Nanobody substitutions against a DUF3060 domain-containing protein

The target is a DUF3060 domain-containing protein from Mycobacterium sp.

Target sequence: MQWSTPCRAVAAAAVAIAFASAAGAPSGHAKNGDTHITGEGVEETVDCNGATLLVDGTRNTVNALGTCWAVSVMGSGHTVVADNVIHDITVYGSNESVFFKNGDPVVWDRGRELGMTNRISHVGS

Starting nanobody, numbered sequentially along the chain: QVQLVESGGGLVQPRGSLRLSCAASGFTSSIIFISWYRQAPGKEREMVSTIFSRKGTTNYSDSVKGRFTISRDNAKNTVYLHMNSLKPEDTAVYYCNALTLTGEPWGQGTQVTVSS

Computed backbone of the complex, before any changes:
């Protein structure tokens, strides 16, 4: 199952460069292949390709195909749909809706711990 | 809540064209996006194209990009897949699928056969 859009799904490569280096650790702290979606009202279809999907900004809608290691959602008002999530789904923001079709991830609604409202649902097919 | 009915499949010659329709009914305001999938004999089902409800953004798999176009008619609650330059490898059952707030309904499928 593979598809692409002109350049929009590839934003992950540029965004991955913007991140994820801790001092000291060699290659393991730059999360090459991680997908970062940031913006307002962006609609994107991406392939997680075994890596982590990170969504920030406001009101973005993301259709994540393939397998995600993890899904991390910040900001507010996002809708994220993932085909398969292996490890965890963590939501830090408010008014987020996260749907996953397959997998048995640990689900942490950190926003709810702060009184925010989020929805994280397993949807079957 | 949401029901999907595909139509428009059939037998077509190589390099021909075909238009599939996916009519949605029920609580269609709950639809986040609609996708076309296909499954050829002996193969896994694969995503072909997606159209998002809110902005109408479209996406295509590499195998159909440039040949297929997804579009919609909001007045008819219908999504179309315009297939051009058809090849024998496009032969498959095509399924319409929606991701909604309450579930992921599928249509019954419509057969497309491209024969030389």
């Amino acid at each position: 199952m593979q598809w692409s859009t002109p350049c929009r799904a590839v934003a992950a490569a540029a965004v991955a460069i913007a991140f994820a280096s801790a001092a000291g650790a060699p290659s393991g702290h730059a999360k090459n292949g991680d997908t970062h979606i940031t913006g307002e009202g962006v609609e994107e279809t991406v392939d997680c390709n075994g890596a982590t999907l990170l969504v920030d900004g406001t009101r973005n809608t993301v259709n994540a195909l393939g397998t995600c290691w993890a899904v991390s959602v910040m900001g507010s008002g996002h809708t994220v749909v993932a085909d398969n999530v292996i490890h965890d789904i963590t939501v830090y923001g408010s008014n987020e809706s996260v749907f996953f079709k397959n997998g048995d991830p640990v689900v942490w609604d950190r926003g709810r711990e702060l009184g925010m409202t989020n929805r994280i649902s397993h949807v079957g097919s | 809540q949401v029901q999907l009915v595909e139509s428009g499949g059939g037998l077509v010659q190589p390099r021909g064209s075909l238009r599939l329709s996916c009519a949605a009914s029920g609580f269609t305001s709950s639809i986040i996006f609609i996708s076309w999938y296909r499954q050829a004999p002996g193969k896994e089902r694969e995503m072909v194209s997606t159209i998002f409800s809110r902005k109408g953004t479209t996406n295509y798999s590499d195998s159909v990009k440039g040949r297929f176009t997804i579009s919609r008619d909001n007045a008819k609650n219908t999504v179309y897949l315009h297939m051009n330059s058809l090849k024998p490898e496009d032969t498959a059952v095509y399924y319409c699928n929606a991701l909604t707030l309450t579930g992921e309904p599928w249509g019954q499928g419509t057969q497309v056969t491209v024969s030389s």

All structures and binding effects described here come from prediction rather than experiment.

1. What follows from F to H at position 33 in the binder's CDR1, where F33 rests against target N63 and V81? Predicted binding is greatly reduced, and the starting design remains the current lead. The model cannot place the variant reliably, so its contacts are unknown. The smaller, more polar ring is probably a poor partner for nonpolar V81.

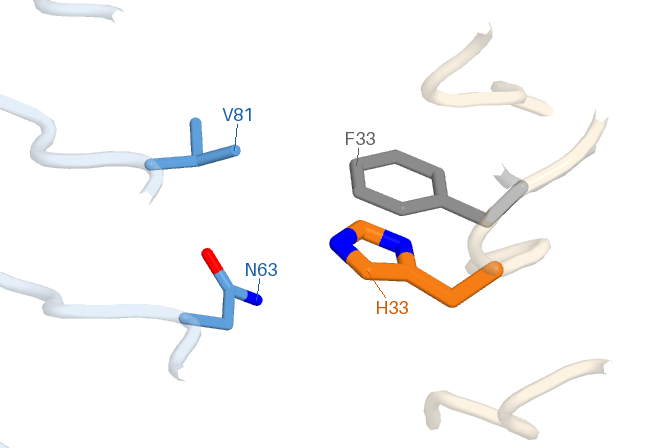
F to H at position 33 near target N63 and V81, with the old side chain in gray, the new one in orange and target residues in blue. In every panel, a dashed line is a polar contact in that particular model; the text counts only contacts that most of the models share.

2. Binder T57, in CDR2, lies against target E43 and hydrogen bonds to it through both backbone and side chain. How does T to H at position 57 fare? The calculation disfavors it. H57 keeps the packing and the backbone bond but loses the side-chain bond, suggesting that a short hydroxyl group suits this glutamate better than a ring.

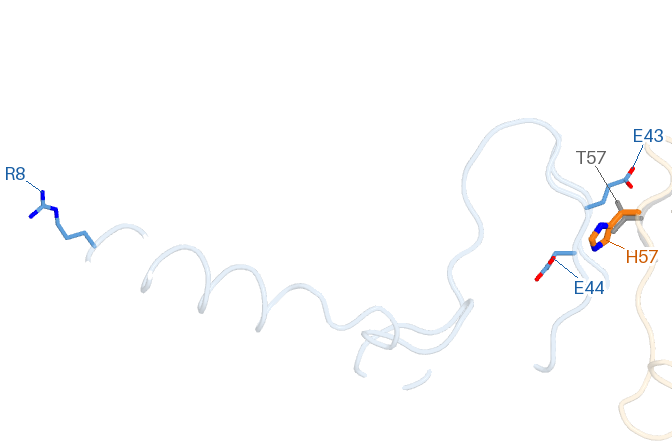
T to H at position 57, with target R8, E43 and E44.

3. Binder I32, in CDR1, contacts target T79 and F99. Does I to L at position 32 matter? It is expected to reduce affinity. The binder shifts, and L32 only grazes those two residues. Since leucine and isoleucine are equal in size, the position of the branch is the likely difference.

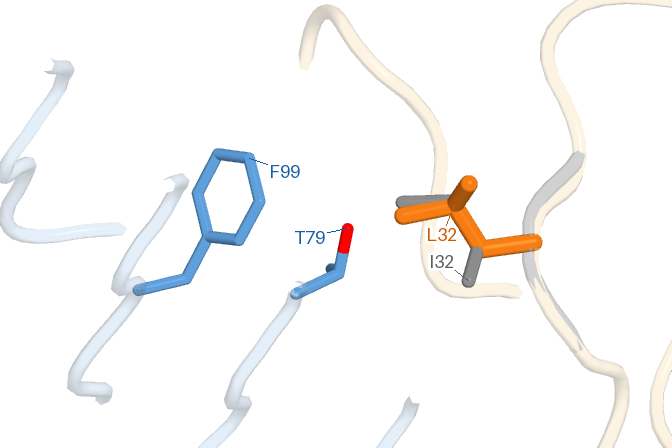
I to L at position 32, with target T79 and F99 and the old binder overlaid on the new pose.

4. What about T to E at position 58, a CDR2 residue with no consistent target contact? Predicted binding is essentially unchanged, and the substitution is not kept. In a shifted pose, E58 brushes target C7 and V10, outside the main site and apparently too lightly to matter.

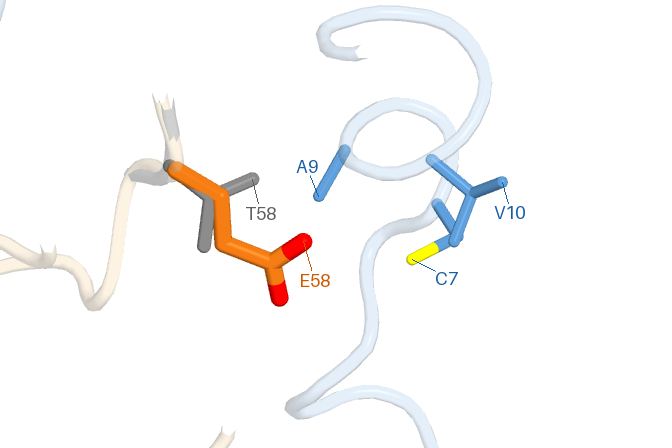
T to E at position 58, with target C7, A9 and V10 and the old binder overlaid on the new pose.

5. In CDR2, binder F52 spans target E43, E44 and T61. What does M offer, in the substitution F to M at position 52? This design is less likely to bind, by the model. M52 retains only the contact with E43. A slender, flexible chain seems unable to cover the strand surface as a broad ring does.

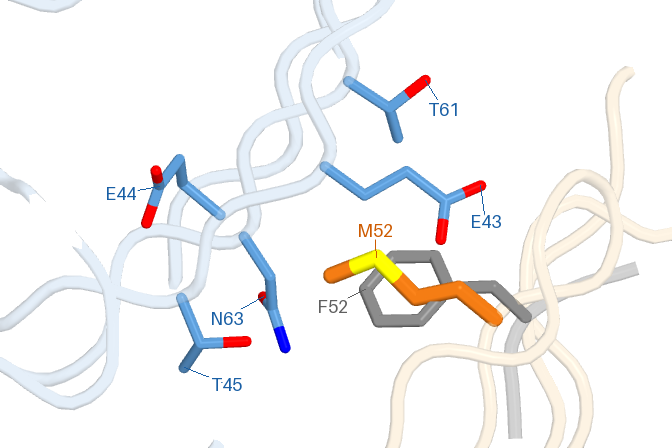
F to M at position 52, with target E43, E44, T45, T61 and N63.

6. Binder L99, in CDR3, packs against target V81 alone. How does L to F at position 99 compare? Predicted binding is greatly improved, and this design becomes the current lead. The binder's new F99 reaches target V81, F99, K101 and V123. The pose adjusts, and binder N59 gains a hydrogen bond to the backbone of target T45. The larger ring probably fills a mostly nonpolar patch that leucine only partly covers.

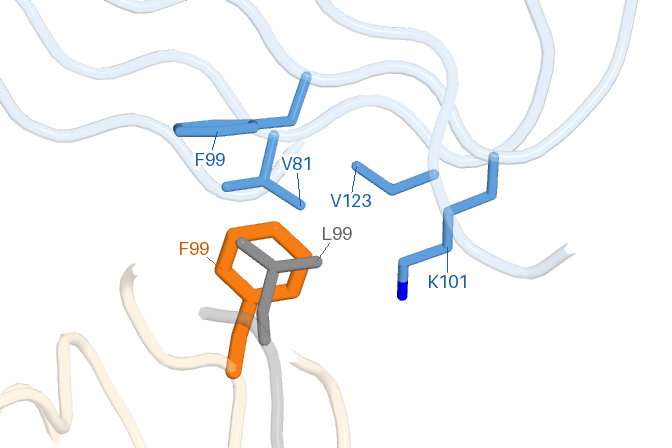
L to F at position 99, with target V81, F99, K101 and V123.

7. Binder K55, in CDR2, touches target G41 and E43, hydrogen bonding to the G41 backbone and, through its own backbone, to E43. What is the effect of K to S at position 55? The design is disfavored by the calculation. S55 keeps only the backbone bond to E43, and binder F52 loses a contact it has with target N63 in the current lead. Binder R54 picks up the G41 bond and packs against E43, but this apparently does not replace lysine's long reach.

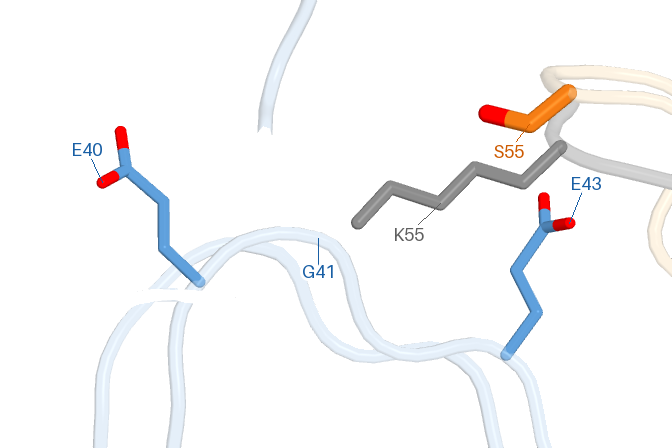
K to S at position 55, with target E40, G41 and E43.

8. Binder F52 now covers target E43, E44, T61 and N63, while binder L101, in CDR3, just skims target R119. What happens with F to G at position 52 together with L to A at position 101? The pair is expected to reduce affinity sharply. G52 hardly reaches E43, the binder moves, and its N59 loses both hydrogen bonds to target T45. There are gains too: A101 contacts target F99 and bonds through its backbone to R119, while binder I32 and F33 add packing. Removing the ring is the likelier cause, given design 5, but the two effects are not separated.

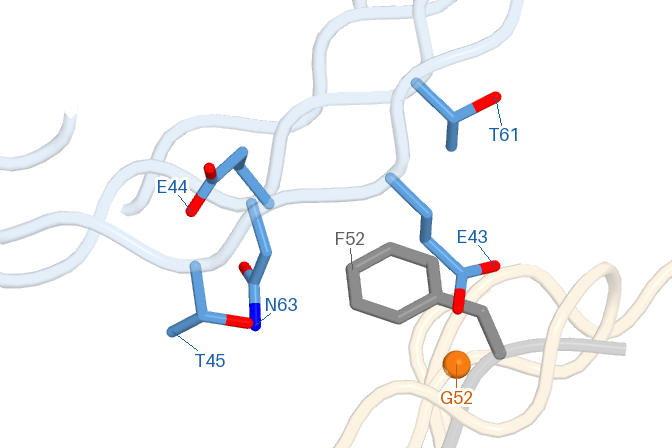
F to G at position 52, with target E43, E44, T45, T61 and N63.

9. Target E43, E44, T61 and N63, the neighbors of binder F52, are all polar. How does F to Q at position 52 do among them? Predicted binding falls steeply, and no dependable pose emerges. Although glutamine can form hydrogen bonds, the result suggests that these residues serve mainly as a surface for the ring to lie on.

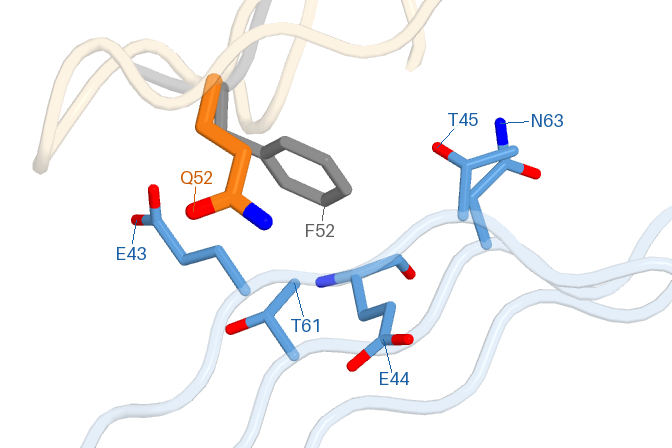
F to Q at position 52, overlaid on the earlier pose, with target E43, E44, T45, T61 and N63.

10. And F to N at position 52, which puts a shorter amide in place of the ring on those same residues? By the model, this design is far less likely to bind, and its placement is uncertain. With no contacts to read, the best inference comes from the series: M, Q, N and G all lack phenylalanine's broad, flat face.

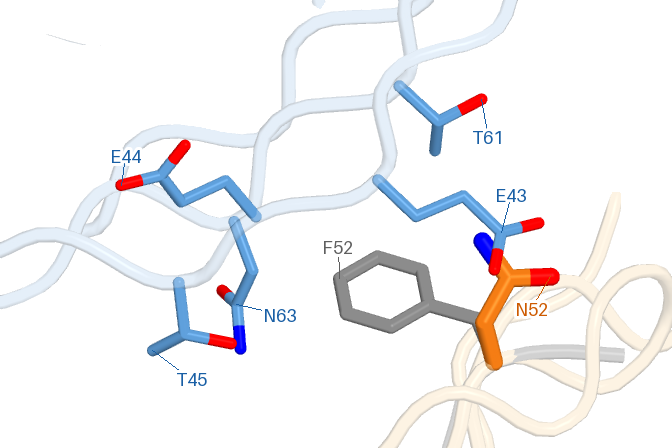
F to N at position 52, overlaid on the earlier pose, with target E43, E44, T45, T61 and N63.

11. Binder S35, in CDR1, makes only glancing contact with target N63. What comes of S to D at position 35? The calculation strongly disfavors it. The pose shifts, yet D35 touches N63 just as faintly, so the contacts do not explain the loss. One possibility is the cost of burying a charge without a partner.

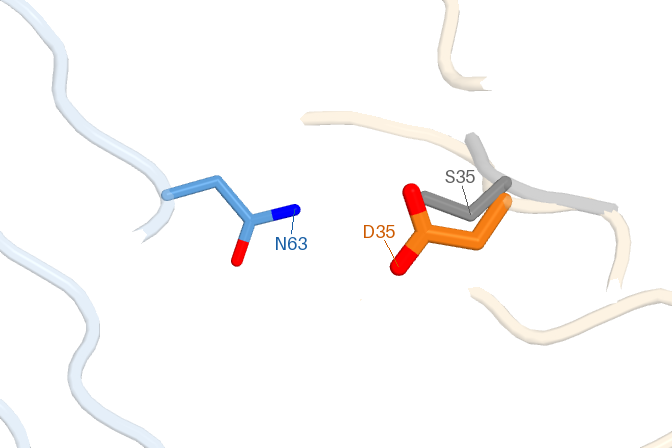
S to D at position 35, with target N63.

12. Binder R54, in CDR2, hydrogen bonds to the backbone of target R59. Does R to K at position 54 make a difference? Predicted binding stays about the same, and the current lead keeps its arginine. K54 lacks that bond and, like arginine, puts a positive charge near target R59. As the pose shifts, binder N59 also loses its bond to the target T45 backbone. Neither bond appears decisive here.

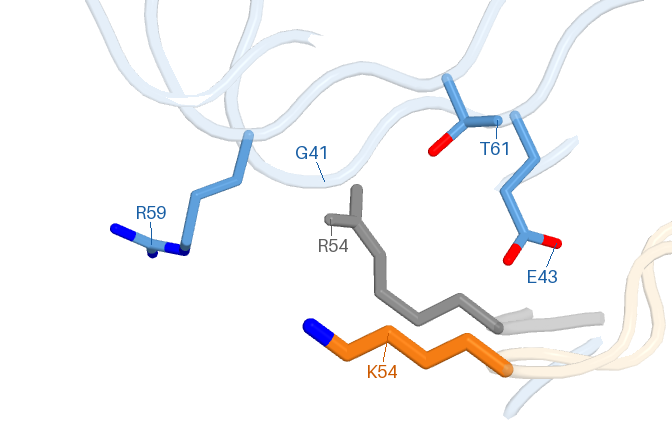
R to K at position 54, with target G41, E43, R59 and T61.

13. Binder L101 has only its faint contact with target R119. What does L to P at position 101 do? It is expected to enhance affinity, and this design becomes the current lead. In an adjusted pose, P101 packs against target F99 and its backbone hydrogen bonds to R119. Alanine makes the same contacts in design 8, so a compact residue may let CDR3 settle closer. Proline may also steady the loop.

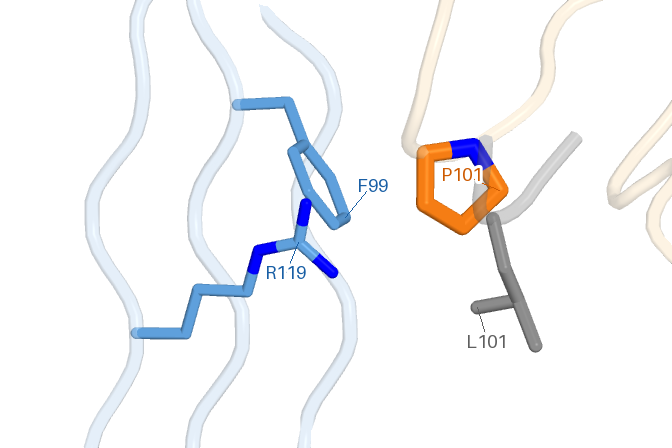
L to P at position 101, with target F99 and R119.

14. Binder F99 contacts target V81, F99, K101 and V123. With P101 in place, how does F to L at position 99 turn out? Predicted binding is reduced, so phenylalanine stays. L99 touches only V81, and although binder I32 gains contact with target F99 in the shifted pose, this apparently does not compensate. The ring is thus favored with either leucine or proline at binder position 101.

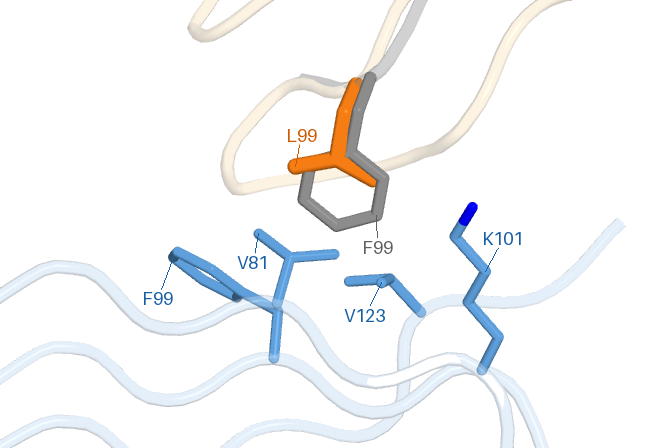
F to L at position 99, with target V81, F99, K101 and V123.

15. Binder T57 packs against and hydrogen bonds to target E43, while binder E104, in CDR3, lies against target K101 and forms a salt bridge with it. What results from T to S at position 57 combined with E to S at position 104? The calculation favors the pair, and both are carried into the current lead. S57 preserves threonine's contacts. S104 gives up K101, instead forming a backbone-to-backbone hydrogen bond with target G124 and touching S125. The pose shifts, and binder K55 no longer packs against target G41. A small residue may let CDR3 approach the end of the target chain, but neither substitution can be credited alone.

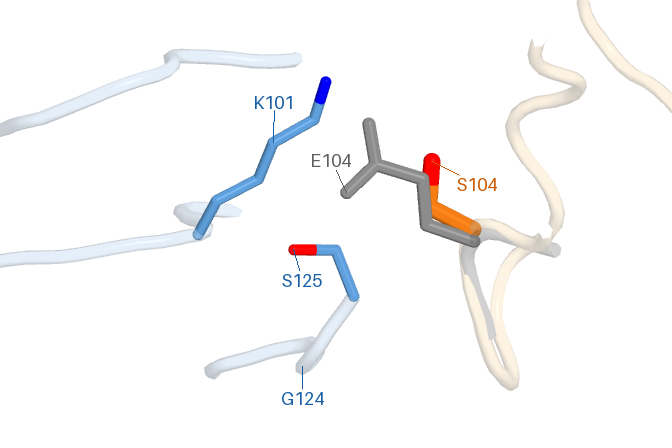
E to S at position 104, with target K101, G124 and S125.

Design 15 is the best overall, with a confidently modelled interface and predicted binding far better than at the start. It carries T to S at position 57, L to F at position 99, L to P at position 101 and E to S at position 104.

Final sequence: QVQLVESGGGLVQPRGSLRLSCAASGFTSSIIFISWYRQAPGKEREMVSTIFSRKGSTNYSDSVKGRFTISRDNAKNTVYLHMNSLKPEDTAVYYCNAFTPTGSPWGQGTQVTVSS

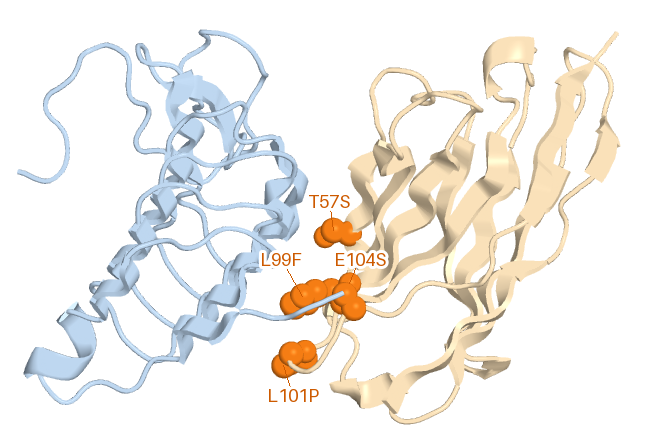
The final complex, with the target in pale blue, the binder in pale orange and side chains that differ from the start as orange spheres.

Against this target, the predictions favor three phenylalanines on the binder: F33 against target N63 and V81, F52 across target E43, E44, T61 and N63, and F99 on target V81, F99, K101 and V123. Beside them, isoleucine is preferred to leucine at binder position 32, next to target T79.

Around target G41 and E43, the model favors a long lysine at binder position 55 and a small hydroxyl side chain at 57, while 54 accepts arginine or lysine. Binder N59 bonds to target T45 and framework M47 rests on target L65, though neither is varied. In CDR3, proline is favored at 101. Serine at 104 is supported only together with serine at 57, a pairing that suggests the salt bridge to target K101 is dispensable.

The calculations argue against smaller or more polar replacements for the three rings, histidine at binder position 57, serine at 55 and aspartate at 35.